The target is a tail assembly chaperone from Pseudomonas.

Target sequence: MSKQTTEAQPELEVVATIEVMSYDEETTYIETRSDRINFDNAVNDDALVFKSDAERVISGLSYKAELYDEVWIKAKALGFMNVTMALEEVEKLRTNPAIAGLLEALGKIATGSTGIMDRDSELAQIAADALAEYNEGLPPKGGA

Starting minibinder sequence: SLSPEEQRRLFNAAMADLRSVFENNGLDMSIYDTLEKKGRGAKDPVRIARKLVELISAIVAAAS

Predicted complex (target, then binder):
């Protein structure tokens, strides 16, 4: 039996188990099976958690780690040393003041907001078309 | 009236000026390509190109 590359999830070590037993219908008690508790490693006020709760938290963290690895692989393929540098470059591109000025200019031309009575409808349509195509290149908004 | 060849030359010259504005200011060249394509198909391409250069250059310069 062979498997492709897999990343083992951390497994919680079971050091004790609980067996719920009923002595009669009114009395319930718990027995523990503990063959791995090492009291030399115990610290006062250590907390116990249910394994199922801890596994739920670990699964959520593992999912986030897998998403981060996906993003990191893409950033590395684009030649960045880390994800933060890739995001900083995206921010620079999206906040370029000259681009904002260009988009404002096209909007003014498209709406005729240049303060003239004699609107140039053909120029306005060309500006509107350029804005529309630029907006199609942006990530789509969420939802339907 | 201008010959079709001279109209093309004047349009290309105006659009070259606009291209330089885009390149010198780090503007999105996909927008330039759209403006050039639509302007070339306009009823009066030379007028459109000259207007684009005039208005865009002025607003971009004011924003910098």
């Amino acid at each position: 039996m062979s498997k492709q590359t897999t990343e083992a999830q951390p497994e919680l070590e079971v050091v004790a188990t609980i067996e719920v037993m009923s002595y009669d219908e009114e009395t319930t008690y718990i027995e523990t099976r503990s063959d791995r508790i090492n009291f030399d490693n115990a610290v006062n006020d250590d907390a116990l958690v249910f394994k199922s709760d801890a596994e739920r938290v670990i699964s959520g963290l593992s999912y986030k780690a897998e998403l981060y690895d996906e993003v990191w692989i893409k950033a590395k393929a684009l030649g960045f040393m880390n994800v933060t540098m890739a995001l900083e470059e995206v921010e620079k591109l999206r906040t370029n003041p000259a681009i904002a000025g260009l988009l404002e200019a096209l909007g003014k031309i498209a709406t005729g907001s240049t303060g003239i009575m004699d609107r140039d409808s053909e120029l306005a349509q060309i500006a509107a078309d350029a804005l529309a195509e630029y907006n199609e290149g942006l990530p789509p908004k969420g939802g339907a | 009236s201008l010959s079709p060849e001279e109209q093309r030359r004047l349009f290309n010259a105006a659009m070259a000026d606009l291209r330089s504005v885009f390149e010198n200011n780090g503007l999105d060249m996909s927008i330039y390509d759209t403006l050039e394509k639509k302007g070339r198909g306009a009823k009066d391409p030379v007028r459109i190109a000259r207007k684009l250069v005039e208005l865009i250059s002025a607003i971009v310069a004011a924003a910098s």

All structures and outcomes described here are computed predictions that have not been checked by experiment.

Within the binder, the changes I48Y and I56L together greatly decrease predicted affinity. In the starting design, which serves as the baseline, both isoleucines lie on helix 3: I48 rests against target L123 and I126, and I56 against target L102. The variant cannot be placed reliably on the target. Both changes reshape a hydrophobic contact, so either could be responsible.

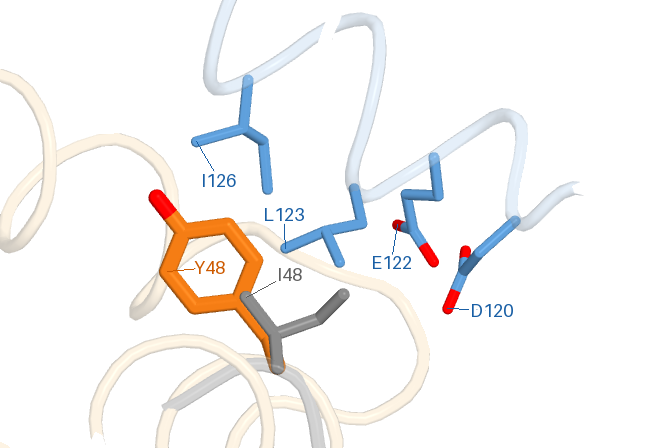
I48Y is overlaid on the baseline pose near target E122, L123 and I126, with the old side chain gray, the new one orange and target residues blue. These views use one predicted model apiece and draw its polar contacts as dashes; the text goes by what most predictions agree on, which may be fewer bonds.

Against the baseline, G39F is predicted to make a far poorer binder. G39, on helix 2, only grazes target I126, and with phenylalanine there no dependable complex emerges. Glycine probably permits a close approach that leaves no room for a ring.

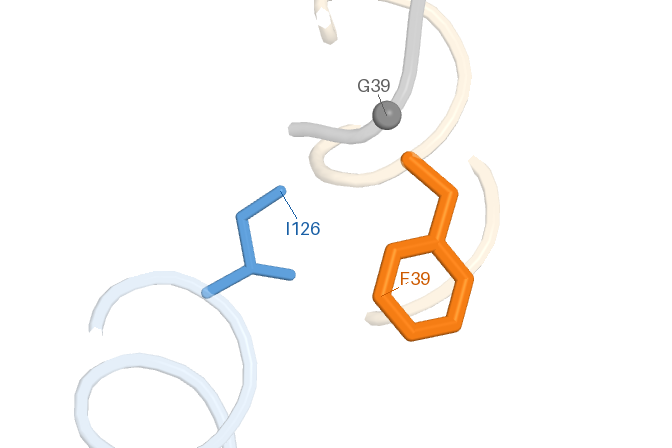
G39F is shown beside target I126.

Predicted affinity after I48F stands far below that of the baseline. The variant has no well-defined binding mode, and here position 48 alone accounts for the loss. Since phenylalanine is also hydrophobic, the likely problem is shape: target L123 and I126 seem to accommodate a branched aliphatic group better than a broad, flat ring.

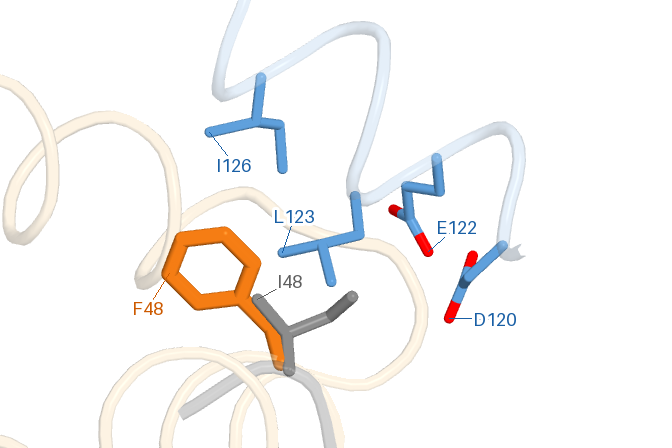
I48F is shown with target D120, E122, L123 and I126.

Predicted affinity for the variant with L35Y and V60T goes down. L35, on helix 2, lies against target L106 and A130, while V60, on helix 3, just reaches target L102. The new contacts are uncertain. Each change brings a hydroxyl toward nonpolar surface, and tyrosine adds bulk, but these possible costs cannot be separated.

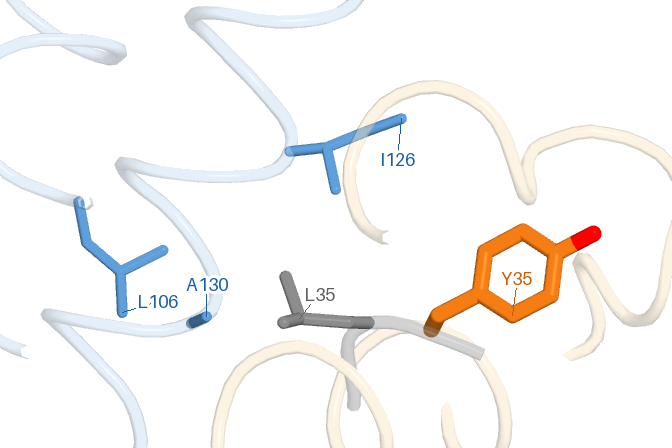
L35Y is overlaid on the baseline pose near target L106, I126 and A130.

Combining K38H with L52V probably impairs binding severely. K38, on helix 2, lies along target I126 and D129 and forms a salt bridge with the aspartate, while L52, on helix 3, meets target L123. The variant finds no reliable orientation. Histidine is shorter than lysine and mostly neutral, and valine is shorter than leucine, so both sites may suffer.

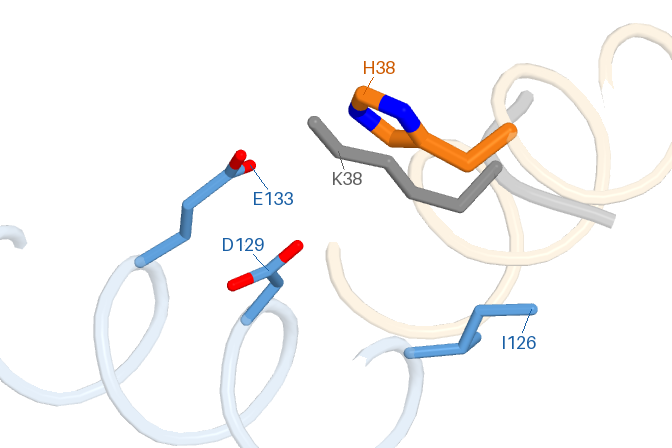
K38H is overlaid on the baseline pose near target I126, D129 and E133.

If K38Q is introduced into the binder, binding is expected to weaken sharply. Replacing this lysine is enough to leave the complex ill defined. Glutamine can donate hydrogen bonds but has no charge to pair with target D129, which suggests that the site depends on lysine's charge, its reach, or both.

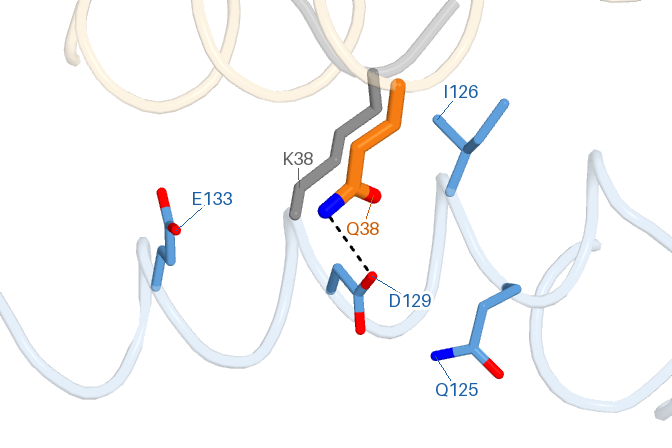
K38Q is shown with target Q125, I126, D129 and E133.

Within the binder, L55I and S64D together increase predicted affinity, and this variant becomes the baseline. On helix 3, I55 keeps leucine's contact with target I109 and adds T114. The terminal residue 64 has no lasting contact in either form. Elsewhere, binder I59 gains target G101, while binder R47 loses its salt bridge to E122 and binder I48 loses its contact with I126. A better fit of the β-branched isoleucine is plausible, although an indirect contribution from D64 remains possible.

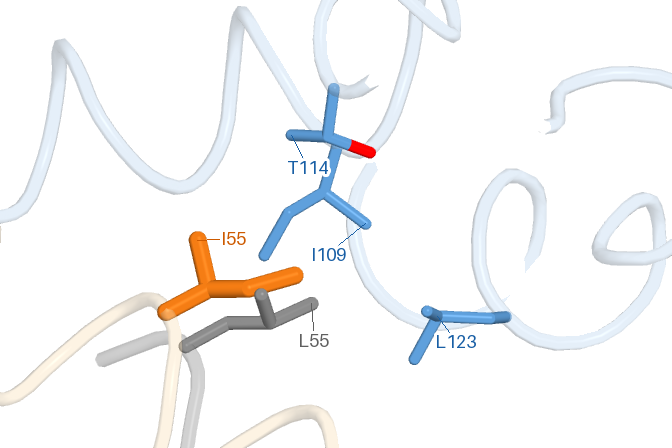
L55I is shown with target I109, T114 and L123.

Against the new baseline, K51I with I56A is predicted to give a much poorer binder. On helix 3, K51 leans on target L123 and I56 on target L102, but the variant's placement is unresolved. Alanine removes most of a hydrophobic side chain, and isoleucine replaces a flexible, charged one with a stiffer, neutral one. Either could undermine the fit.

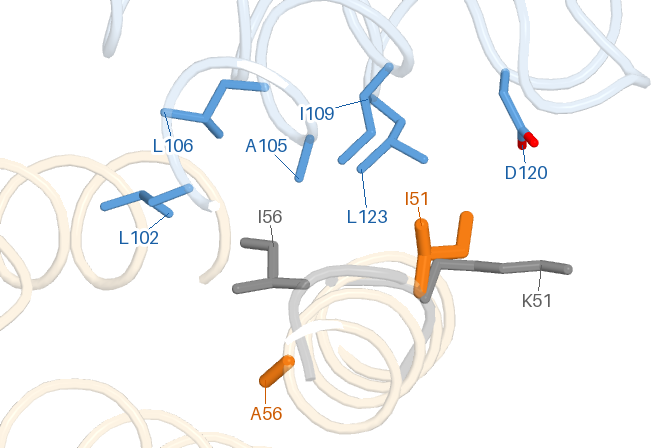
K51I and I56A are overlaid on the baseline pose near target L102, A105, L106, I109, D120 and L123.

Predicted affinity after I59F stands above that of the baseline, and the change is kept. On helix 3, I59 touches target G101 and A105. Phenylalanine retains both and extends to E104 and K108, while binder I48 regains target I126. The target's small glycine and alanine probably leave a shallow platform for the ring, bordered by the methylene groups of the two charged residues.

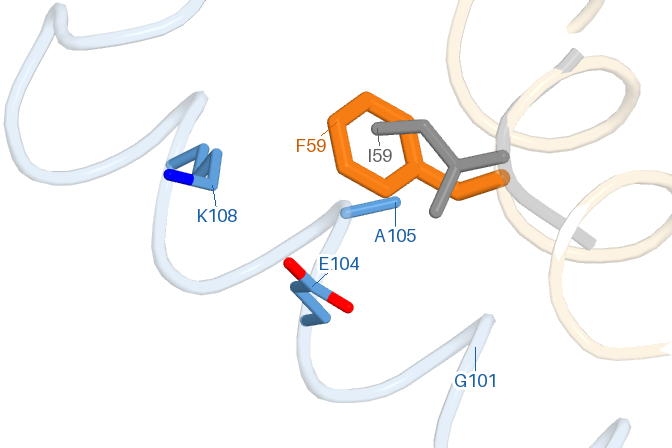
I59F is shown with target G101, E104, A105 and K108.

Predicted affinity for the S30N variant stays about the same, so the baseline keeps serine. Neither side chain at this helix 2 position holds a steady contact with the target, consistent with an exchange of small polar groups mattering little.

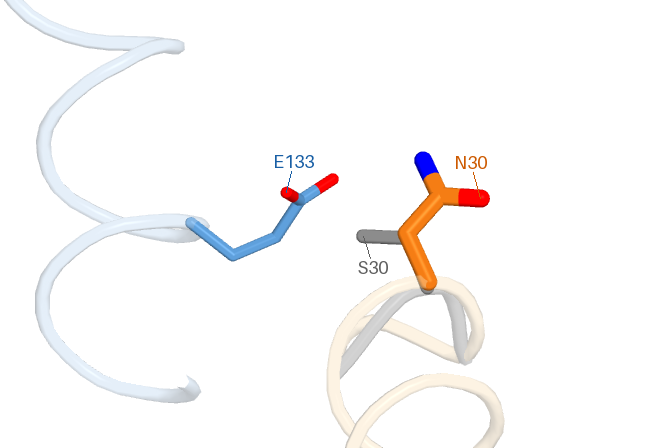
S30N is shown near target E133.

K38N together with I48V probably impairs binding greatly. N38 still meets target I126 but loses D129 and the salt bridge, and V48 only brushes target L123 and I126, where isoleucine sits snugly. Farther away, binder N25 loses contacts with target N96 and A98, and binder F59 with E104. Shortening both side chains appears to loosen the wider interface, though the share of each is unknown.

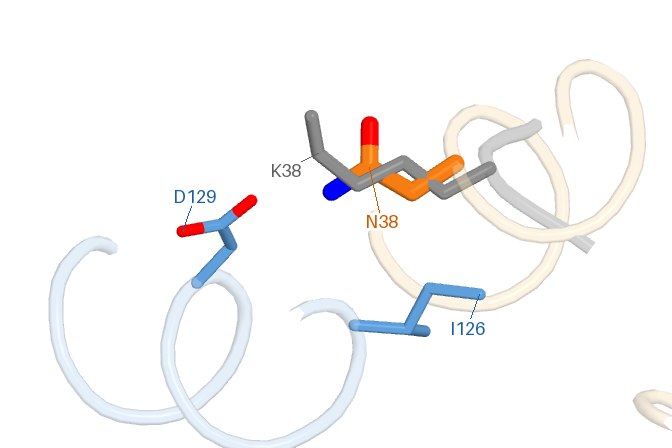
K38N is shown with target I126 and D129.

If G26N and K43H are introduced, binding is expected to stay about the same, and neither is retained. Both lie in binder loops. G26 now only skims target N96, and asparagine adds just a marginal contact with target L93. H43 preserves the backbone hydrogen bond to target E122, probably because that bond needs no particular side chain.

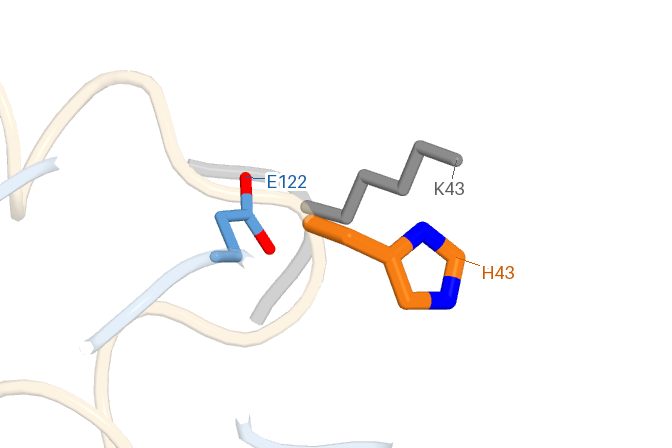
K43H is shown beside target E122.

Within the binder, R50K and V60I leave predicted affinity essentially unaltered, and the baseline stands. Both are conservative changes on helix 3. Residue 50 has no persistent partner on the target before or after. V60 by now rests on target A98 and L102, whereas I60 keeps only A98, so the extra carbon brings no evident benefit.

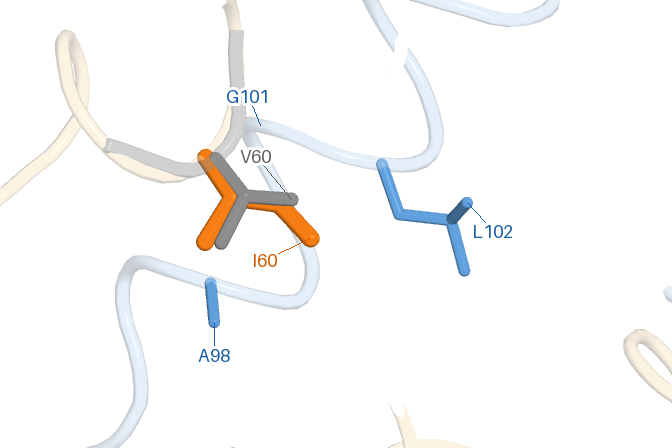
V60I is shown with target A98, G101 and L102.

Against the baseline, A42S with R47Y is predicted to make a better binder, and both changes are carried forward. Loop residue 42 touches target E122 in either form. On helix 3, Y47 exchanges arginine's salt bridge to target D120 for a hydrogen bond and lies against both R119 and D120. Binder D44 gains packing and a salt bridge with target R119, and binder I48 reaches E122, although binder I55 loses T114. Tyrosine may make this region more hospitable to R119 by replacing a like charge with a flat surface, but its effect is not isolated from that of S42.

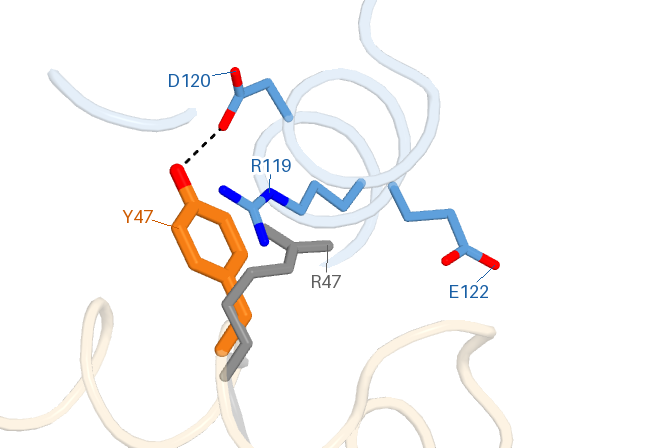
R47Y is shown with target R119, D120 and E122.

When S30N is made in this new background, predicted affinity stands roughly level with that of the baseline, and serine again stays. S30 now forms a hydrogen bond with target E133, which asparagine scarcely reaches. That bond seems to be worth little, as is common where water can readily replace a polar partner.

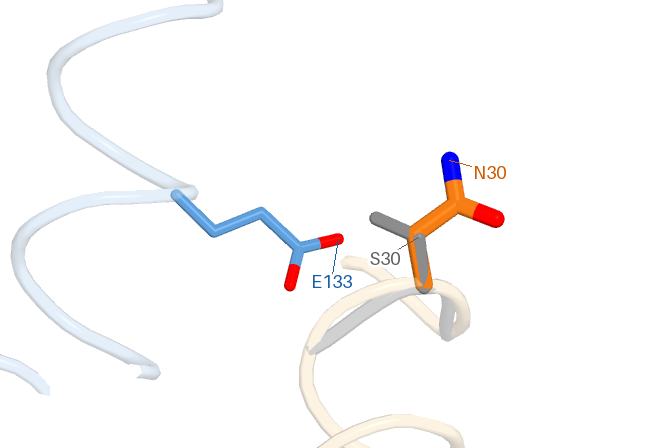
S30N is shown beside target E133.

Predicted affinity for the variant with S30Y and F59W goes down. Y30 gives up the hydrogen bond to target E133 and lies against target P139 and P140. W59 keeps target E104, A105 and K108 but loses G101. The larger indole may sit less well on this platform, or the tyrosine may carry a cost; the contacts do not settle which.

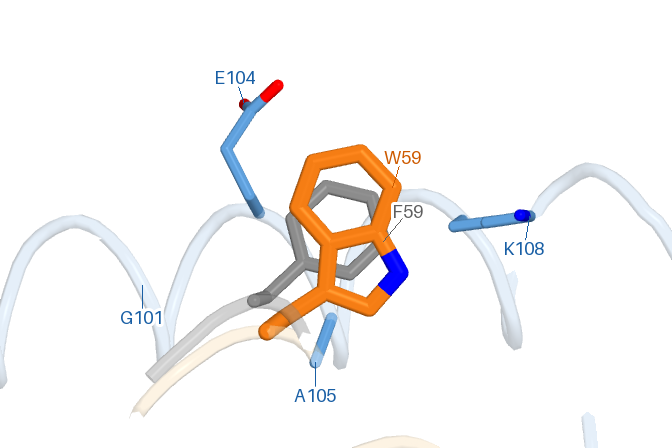
F59W is shown with target G101, E104, A105 and K108.

G26L with L27W probably impairs binding severely. In the baseline loop, G26 grazes target N96, and L27 nestles among target A98, I99 and L102. The variant yields no trustworthy arrangement. Tryptophan may overfill the leucine's site, and leucine at 26 may resist a turn that glycine and asparagine adopt more easily.

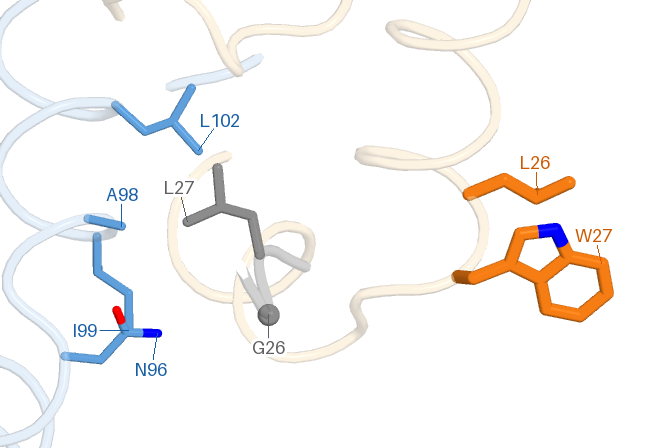
L27W and G26L are overlaid on the baseline pose near target N96, A98, I99 and L102.

The best design carries A42S, R47Y, L55I, I59F and S64D. It is predicted to bind far better than the starting design, and its interface is modelled with confidence.

Final sequence: SLSPEEQRRLFNAAMADLRSVFENNGLDMSIYDTLEKKGRGSKDPVYIARKLVEIISAFVAAAD

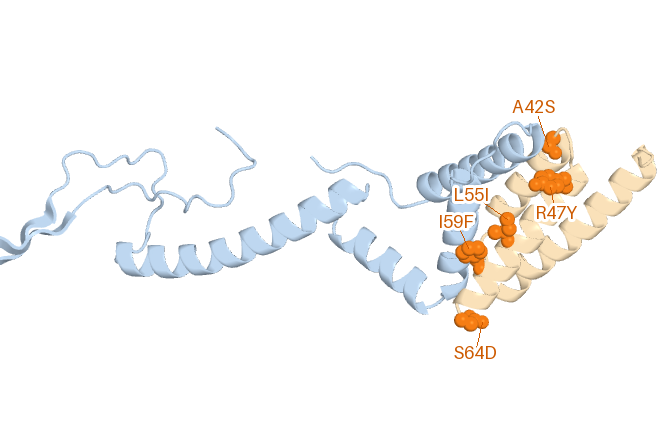
The whole final complex is shown with the target pale blue, the binder pale orange and the side chains that differ from the start as orange spheres.

For this target, the predictions favor a closely fitted, largely aliphatic core. Binder F22, L27 and I56 cover target L102, binder L35 meets A130, binder I55 meets A105 and I109, and binder I48, K51 and L52 gather around L123. Isoleucine is the preferred residue among those tried at 48, and glycine is favored over a ring at 39. Beside this core, position 38 calls for lysine, which can both lie along target I126 and pair with D129.

Aromatic rings are favored toward the edges: phenylalanine at 59, over target G101 and A105, and tyrosine at 47, tested together with S42, against target R119 and D120. Modest changes at binder positions 26, 30, 43, 50 and 60 appear tolerated but bring no predicted gain. The clearest things to avoid are a ring at 39 or 48 and the loss of K38. With less certainty, because the evidence comes from paired changes, the predictions also disfavor bulkier residues at 27 and 35, smaller ones at 52 and 56, and tryptophan at 59.